# Interface variants of a minibinder against a Fur family regulator

The target is a Fur family peroxide stress response transcriptional regulator.

Target sequence: MRYSRQRELVLRQVQNRCDHPTADDIYLAIREDCPGLSLGTVYRNLNGLVEMGRVRRVSIPGMADRFDRTLSEHDHLYCTRCGKVEDVFLDKTAINQMIEARKDLAIEHVSLNLYGLCSACREAGRS

Starting binder sequence: QPIYLFVVIPLKEKNFSKEKVRELADDLAREVAKQFGEEIIPVVKAASSREGFERALLEMAKRFQ

The predicted pose of the binder on its target:
Amino acid sequence: MRYSRQRELVLRQVQNRCDHPTADDIYLAIREDCPGLSLGTVYRNLNGLVEMGRVRRVSIPGMADRFDRTLSEHDHLYCTRCGKVEDVFLDKTAINQMIEARKDLAIEHVSLNLYGLCSACREAGRS
Amino acid sequence: QPIYLFVVIPLKEKNFSKEKVRELADDLAREVAKQFGEEIIPVVKAASSREGFERALLEMAKRFQ
Repeated sequence: MRYSRQRELVLRQVQNRCDHPTADDIYLAIREDCPGLSLGTVYRNLNGLVEMGRVRRVSIPGMADRFDRTLSEHDHLYCTRCGKVEDVFLDKTAINQMIEARKDLAIEHVSLNLYGLCSACREAGRS
Repeated sequence: QPIYLFVVIPLKEKNFSKEKVRELADDLAREVAKQFGEEIIPVVKAASSREGFERALLEMAKRFQ
């Protein structure tokens, strides 16, 4: 039961957020409610949830892994100011058609990654 | 502040046209800009191997650390 409770608290943290938290973010958010919880235990629960298909791991080379409540394929904006990851939902039909039309290239797939200010940082910067 | 679209294209062959890859990246950036509603600046990297692809992703990540 203790594994289930701690895993459920970790899962809820990922599910209740849209900012793609790191393990540290999750640990800090629940440590007061679960004083015996270690950062190592948070990592283990997150890895287990990824293996179970309950959360999606978002890996950025050279940066801490983030965890995403959204299990479907989508794109991300990596904020250059605050470091948060924001979901980007693109109509992939047009994008895939453009890629497939380039029969002059032997393309296996295309990786699209957005870098810039997230919605919150853009709003803060406008004042 | 513009948003940068890093377009990483793993190609099967080493002898690919960089001009044609850039044309595709520009087309993709225009389509993303239309859907996203913001100015999009493409930064294109093309690689013919898995190792080259992974290196390109790492290089992009270092720019924003």

All structures and binding effects described here are computed predictions, and none is a laboratory measurement.

## The helices and the pairing strand

The first trial makes the binder swaps E31L and F64L, and predicted affinity is essentially unchanged. In the first helix, L31 adds target I95 to the glutamate's contacts with A94 and M98. In the second, L64 keeps target Y115 but loses T80. Gain and loss may cancel, and the starting design remains the current lead.

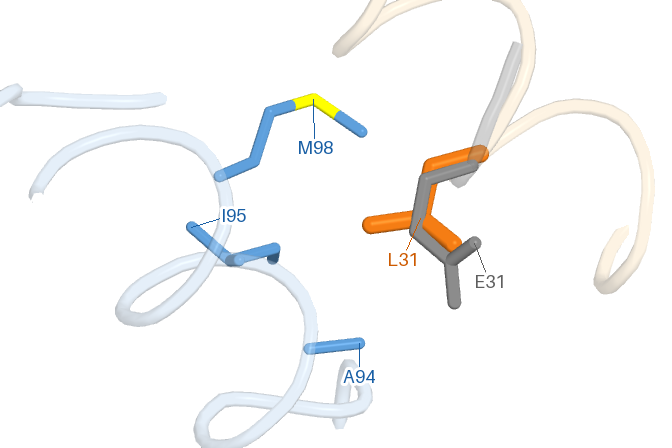
E31L beside target A94, I95 and M98, with the old side chain gray, the new one orange and target residues blue. Throughout, dashed lines are the polar contacts of just the one model drawn; the text goes by what most predictions agree on, which may be fewer bonds.

With F6W and P10L, both in the binder's first strand, predicted affinity rises sharply. W6, like the phenylalanine, makes a backbone hydrogen bond to target N113 and rests against Y115. Whereas P10 only leans on target H109, L10 touches E108 and H109 and pairs with their backbones. Proline lacks an amide hydrogen and fits strands poorly, so its removal plausibly extends the pairing, although the swaps are not tested separately. Both enter the current lead.

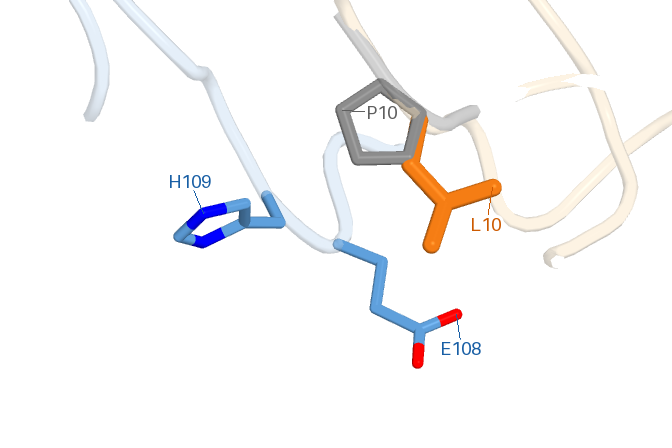
P10L beside target E108 and H109.

Combining V21F with A61S leaves predicted affinity about level. F21 meets target L105 just as valine does. In the second helix, S61 turns alanine's marginal contact into a hydrogen bond to the backbone of target P61 and a contact with M63. Binder L11, however, loses target L105 and I107, which may offset these gains. Neither swap is kept.

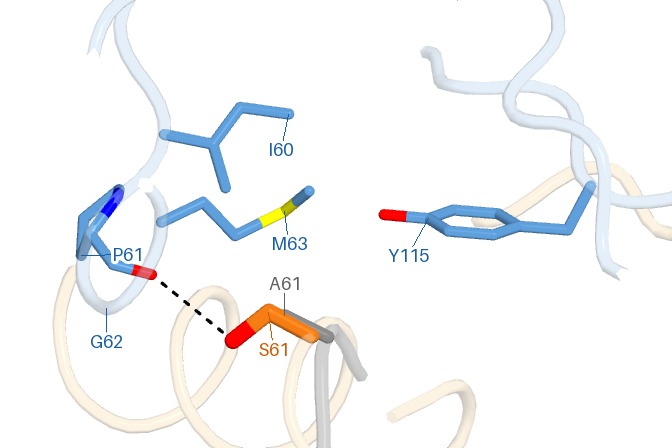
A61S near target I60, P61, G62, M63 and Y115.

The V8I and E23S trial also brings no appreciable change in predicted affinity. I8 preserves the backbone bond to target S111, while the short, neutral S23 gives up glutamate's salt bridge with target R102. That charge pair therefore appears dispensable, and the current lead stands.

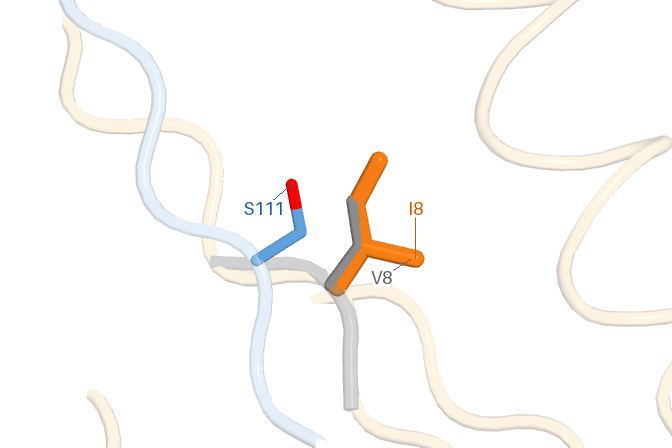
V8I beside target S111.

When K20A accompanies L57K, predicted affinity holds steady. A20 still touches target L105 but no longer reaches D104, and position 57 trades target P61 for S111. Neither original side chain seems essential, but the swaps offer no advantage and are dropped.

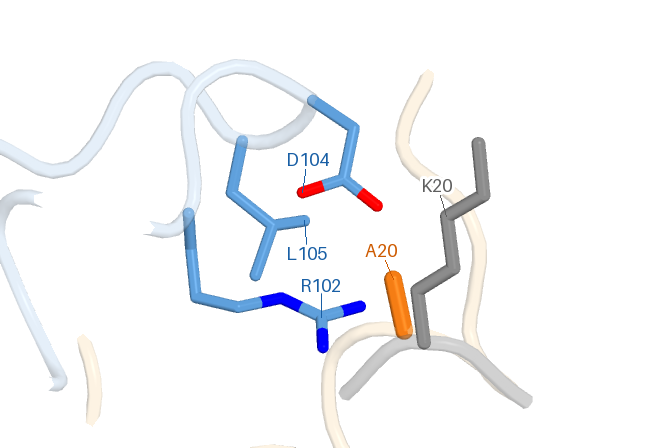
K20A near target R102, D104 and L105.

## The strand around target Y115 and its flanks

Pairing W6Y with D27E makes little difference to predicted affinity. Tyrosine reproduces tryptophan's backbone bond to target N113 and its contact with Y115. In the first helix, the longer E27 forms a salt bridge with target R102 in place of aspartate's contact with M98, without evident benefit.

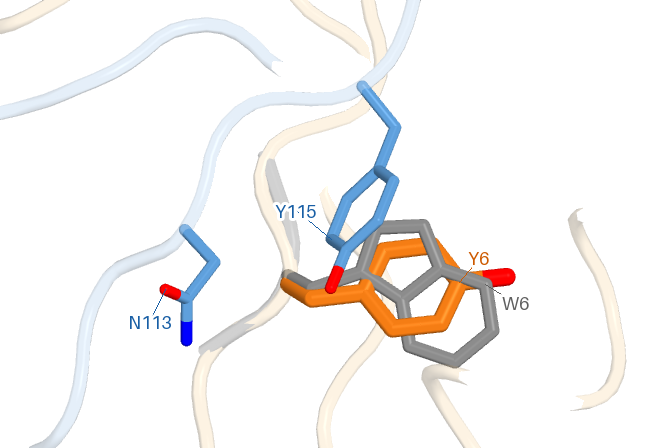
W6Y, made with D27E, beside target N113 and Y115.

W6Y is next combined with F36Y, and predicted affinity again stays level. Y6 behaves as before, and Y36, in the first helix, lies against target V88 as phenylalanine does. Its added hydroxyl gains no hydrogen bond to the target.

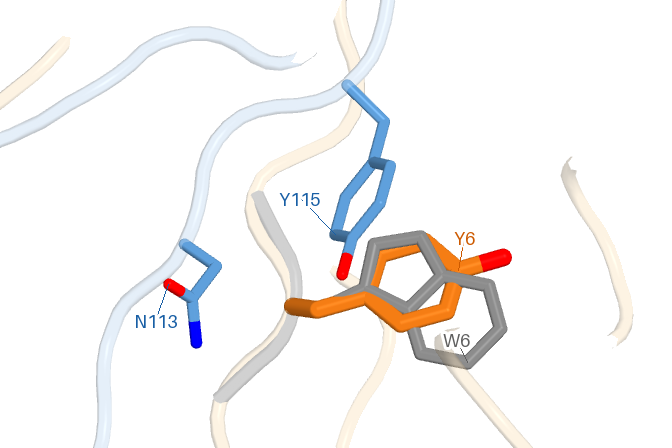
W6Y, made with F36Y, beside target N113 and Y115.

A trial of W6Y with E54F likewise leaves predicted affinity flat. Binder E54 only grazes target P61, whereas F54 settles against target V58. Together, these three trials suggest that tyrosine and tryptophan are interchangeable at position 6, and none displaces the current lead.

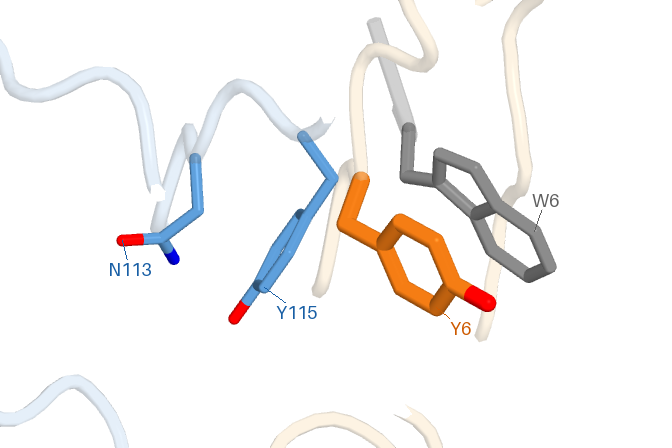
W6Y, made with E54F, beside target N113 and Y115.

With L5K and S17D, predicted affinity falls. L5 nestles against target L112 and L114, but K5 leaves them, touches G116 and takes over the backbone bond to Y115 from binder Y4. Binder W6 also loses its bond to target N113, suggesting that the strand slips to keep a charge out of a hydrophobic site. In the loop, D17 loses only serine's faint contact with target L105, so L5K is the likelier cause. Both swaps are discarded.

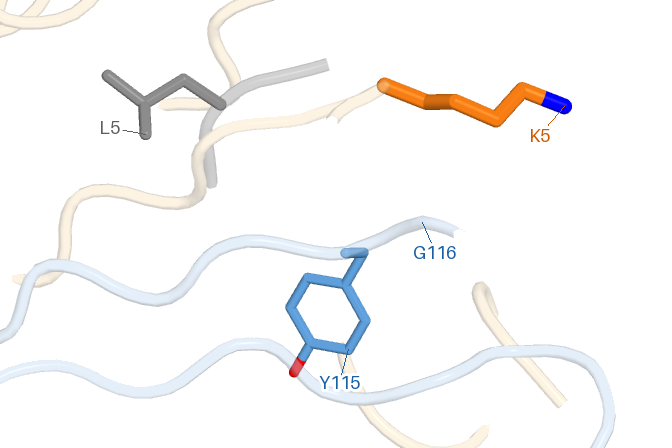
L5K near target Y115 and G116, with the old binder laid onto the new pose.

The swaps Q1S and F36L follow, and predicted affinity rises. S1 largely withdraws from target L117, which glutamine contacts. L36 keeps phenylalanine's contact with target V88 and adds L90, so a branched aliphatic side chain may fit this hydrophobic patch better than a flat ring, though its effect is not isolated. The current lead takes both swaps.

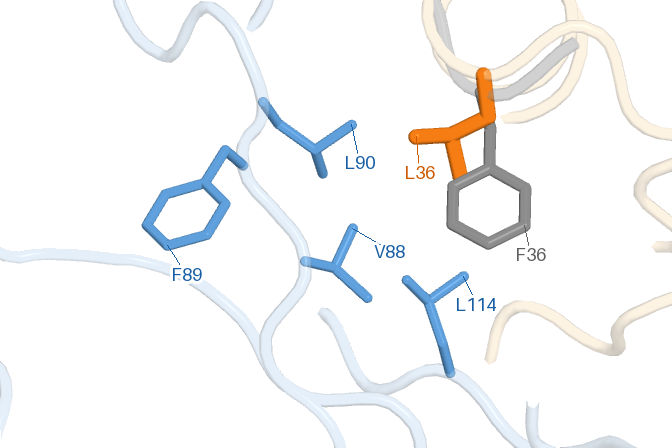
F36L among target V88, F89, L90 and L114.

## The end of the first helix and the strand edge

On introducing Y4W and Q35R, predicted affinity falls steeply. In the current lead, Y4 pairs with the backbone of target Y115, while Q35 lies against target L90 and D91 and hydrogen-bonds to the D91 backbone. The variant cannot be placed reliably on the target, so there are no new contacts to explain the loss or assign it to either larger side chain. Neither is retained.

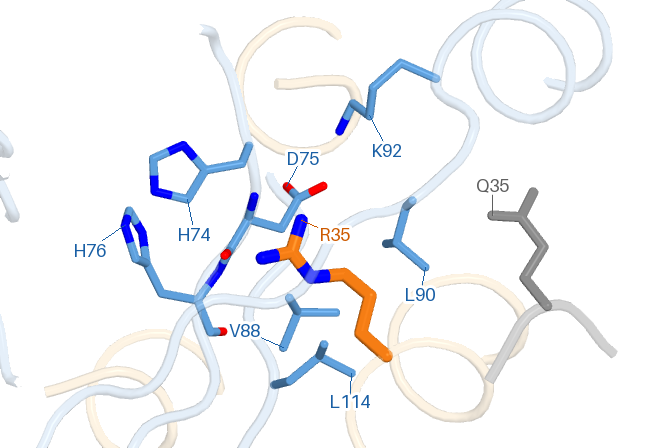
Q35R near target H74, D75, H76, V88, L90, K92 and L114, with the variant laid onto the earlier design's pose.

For L10M with L36R, predicted affinity also falls a long way. M10 keeps the backbone bonds to target E108 and H109, though not leucine's packing against E108. R36 abandons target V88 and L90 for L114. Placing a charge in this hydrophobic patch is probably costly, but the methionine may contribute, and the current lead is unchanged.

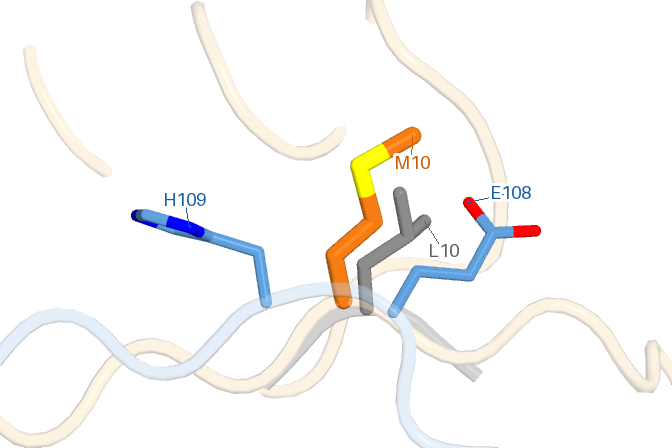
L10M beside target E108 and H109.

L10P and F53A are tried together, and predicted affinity falls sharply. P10 retains a backbone bond to target E108 but loses the one to H109, consistent with its missing amide hydrogen. In the second helix, A53 cannot replace phenylalanine's contacts with target H109 and S111. Both swaps take interactions from the same stretch of target strand, so either could be responsible, and both are set aside.

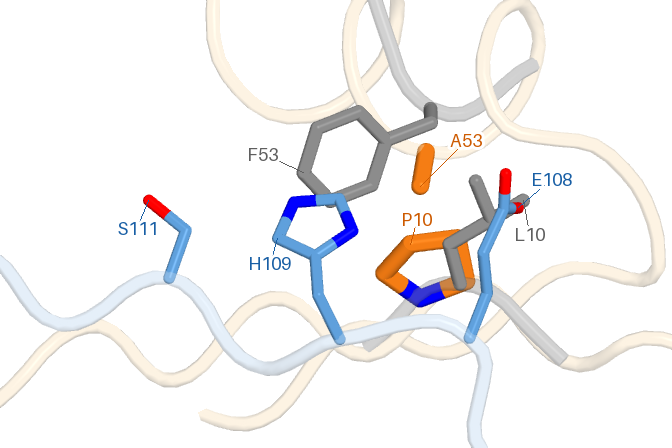
L10P and F53A near target E108, H109 and S111.

## The strand centre and the target loops

The next trial joins W6G to L58V, and predicted affinity rises. G6 keeps the backbone bond to target N113 while giving up the ring contact with Y115. In the second helix, V58 sits against target P61, which L58 only brushes. The contacts do not readily explain the gain, especially as glycine usually disfavours strands, although relief of crowding is possible. Both swaps pass into the current lead.

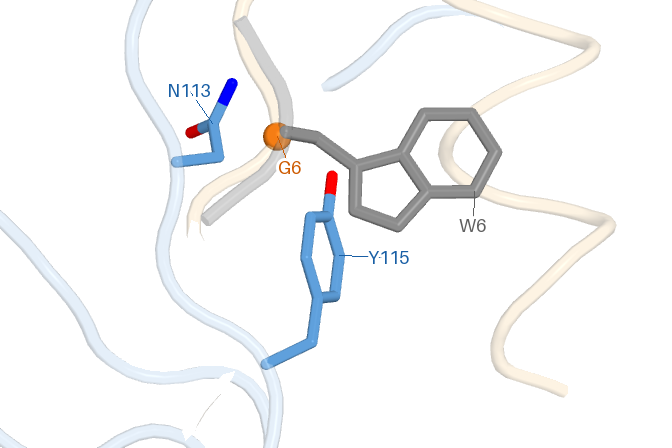
W6G beside target N113 and Y115.

With K20R and the reversal V58L, predicted affinity scarcely moves. Arginine preserves lysine's salt bridge with target D104 and contact with L105, but lies near the like charge of R102. L58 now reaches target P61 as valine does. Neither swap is adopted, and the tolerated reversal hints that G6 matters more to the preceding gain.

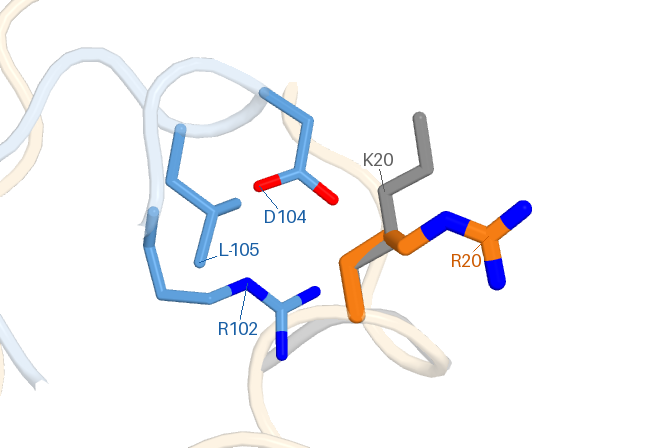
K20R near target R102, D104 and L105.

Making V21I and Q35H leaves predicted affinity much the same. I21 firms up valine's weak contact with target L105. H35 stays against target L90 but hydrogen-bonds to the backbone of F89 instead of D91. Position 35 thus seems to accept another moderately sized hydrogen-bond donor, though the current lead stays as it is.

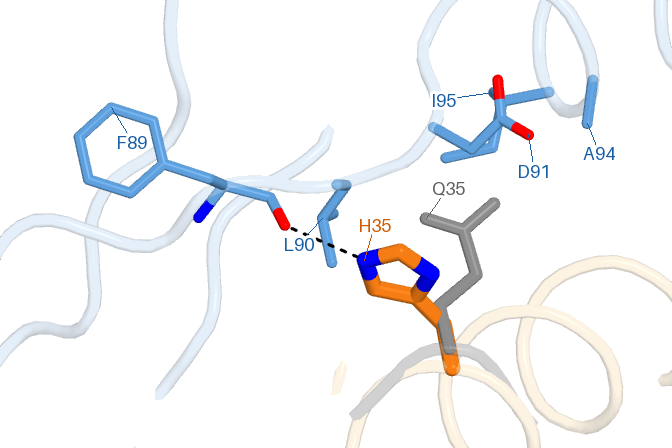
Q35H near target F89, L90, D91, A94 and I95.

After S1N and V58K, predicted affinity shows no real shift. N1 makes fuller contact with target L117 than serine does, while K58 loses target P61 and finds no steady partner. Either these contacts matter little or their effects cancel, and the swaps are not carried forward.

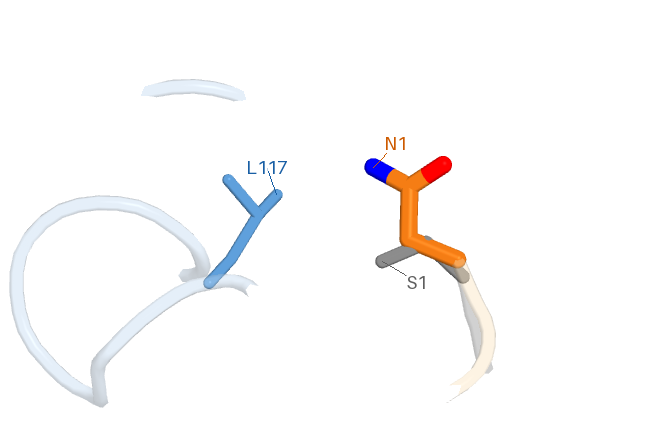
S1N beside target L117.

When the strand receives G6K and V8M, predicted affinity falls. The backbone bonds to target N113 and S111 persist, and K6 adds a contact with target Y115. Elsewhere, binder F53 loses target S111 and binder L24 loses target L105. The two longer side chains may disturb how the helices sit, but their effects cannot be separated, and neither is kept.

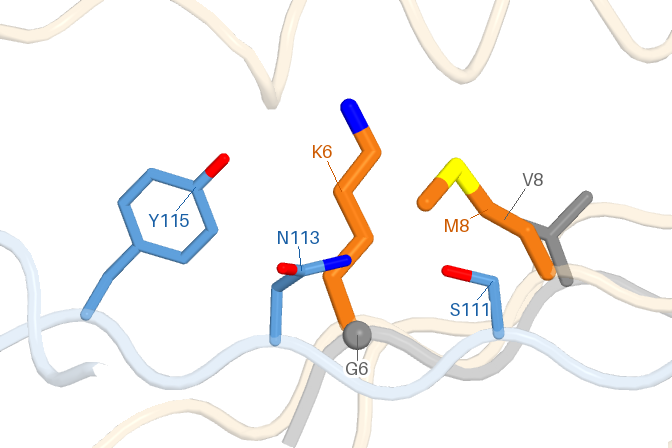
G6K and V8M beside target S111, N113 and Y115.

V8I with E13D leaves predicted affinity about where it is. I8 again maintains the backbone bond to target S111, while the shorter D13, in the loop after the strand, almost loses glutamate's contact with target A106. That contact appears to contribute little, and the current lead is retained.

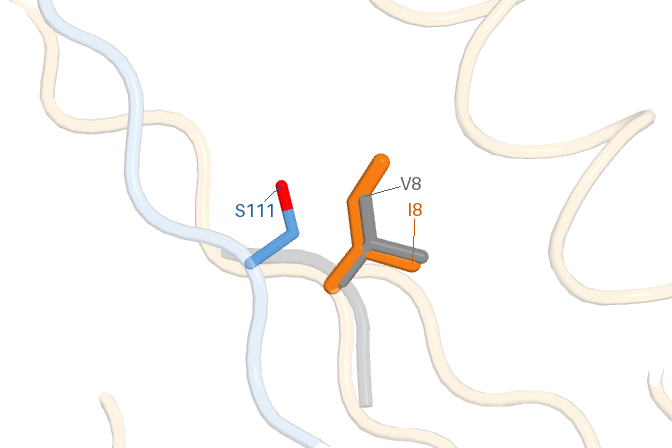
V8I, made with E13D, beside target S111.

## The whole interface

The best design of the series comes from the W6G and L58V trial. It differs from the start by Q1S, F6G, P10L, F36L and L58V, its predicted affinity is far higher, and its interface is modelled with confidence.

Final binder sequence: SPIYLGVVILLKEKNFSKEKVRELADDLAREVAKQLGEEIIPVVKAASSREGFERALVEMAKRFQ

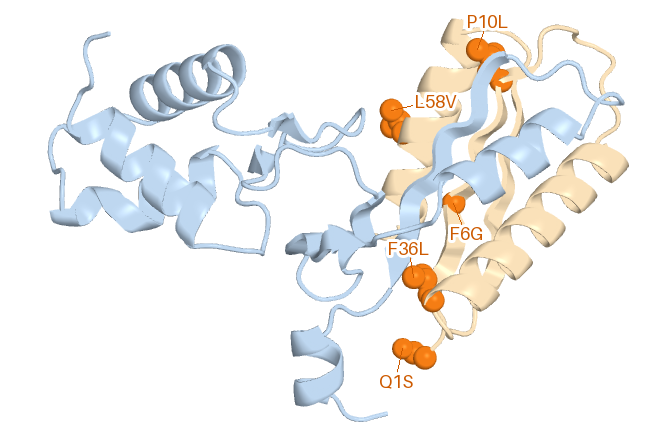
The final complex, with the target pale blue, the binder pale orange and side chains that differ from the start as orange spheres.

The predictions favour a binder strand that pairs along target E108 to Y115 through the backbones of positions 4, 6, 8 and 10. The alternating hydrophobic residues I3, L5, V7, I9 and L11 cover target L114, L112, V110 and I107. The best combinations have leucine at position 10, glycine at 6 and valine or isoleucine at 8.

In the first helix, they favour leucine at 36 against target V88 and L90, and glutamine or histidine at 35 to bond with the nearby target backbone. In the second, F53 is worth keeping against target H109 and S111. Binder positions 20, 21, 23, 27, 57 and 58 appear permissive, and adding or removing a salt bridge to target R102 has little predicted effect.

The predictions argue against a positive charge at binder position 5 or 36 and against proline at 10, as well as the pairs Y4W with Q35R and G6K with V8M. Because every trial changes two residues, these single-position preferences remain inferences. Overall, the predictions favour unbroken backbone pairing supported by well-fitted hydrophobic side chains.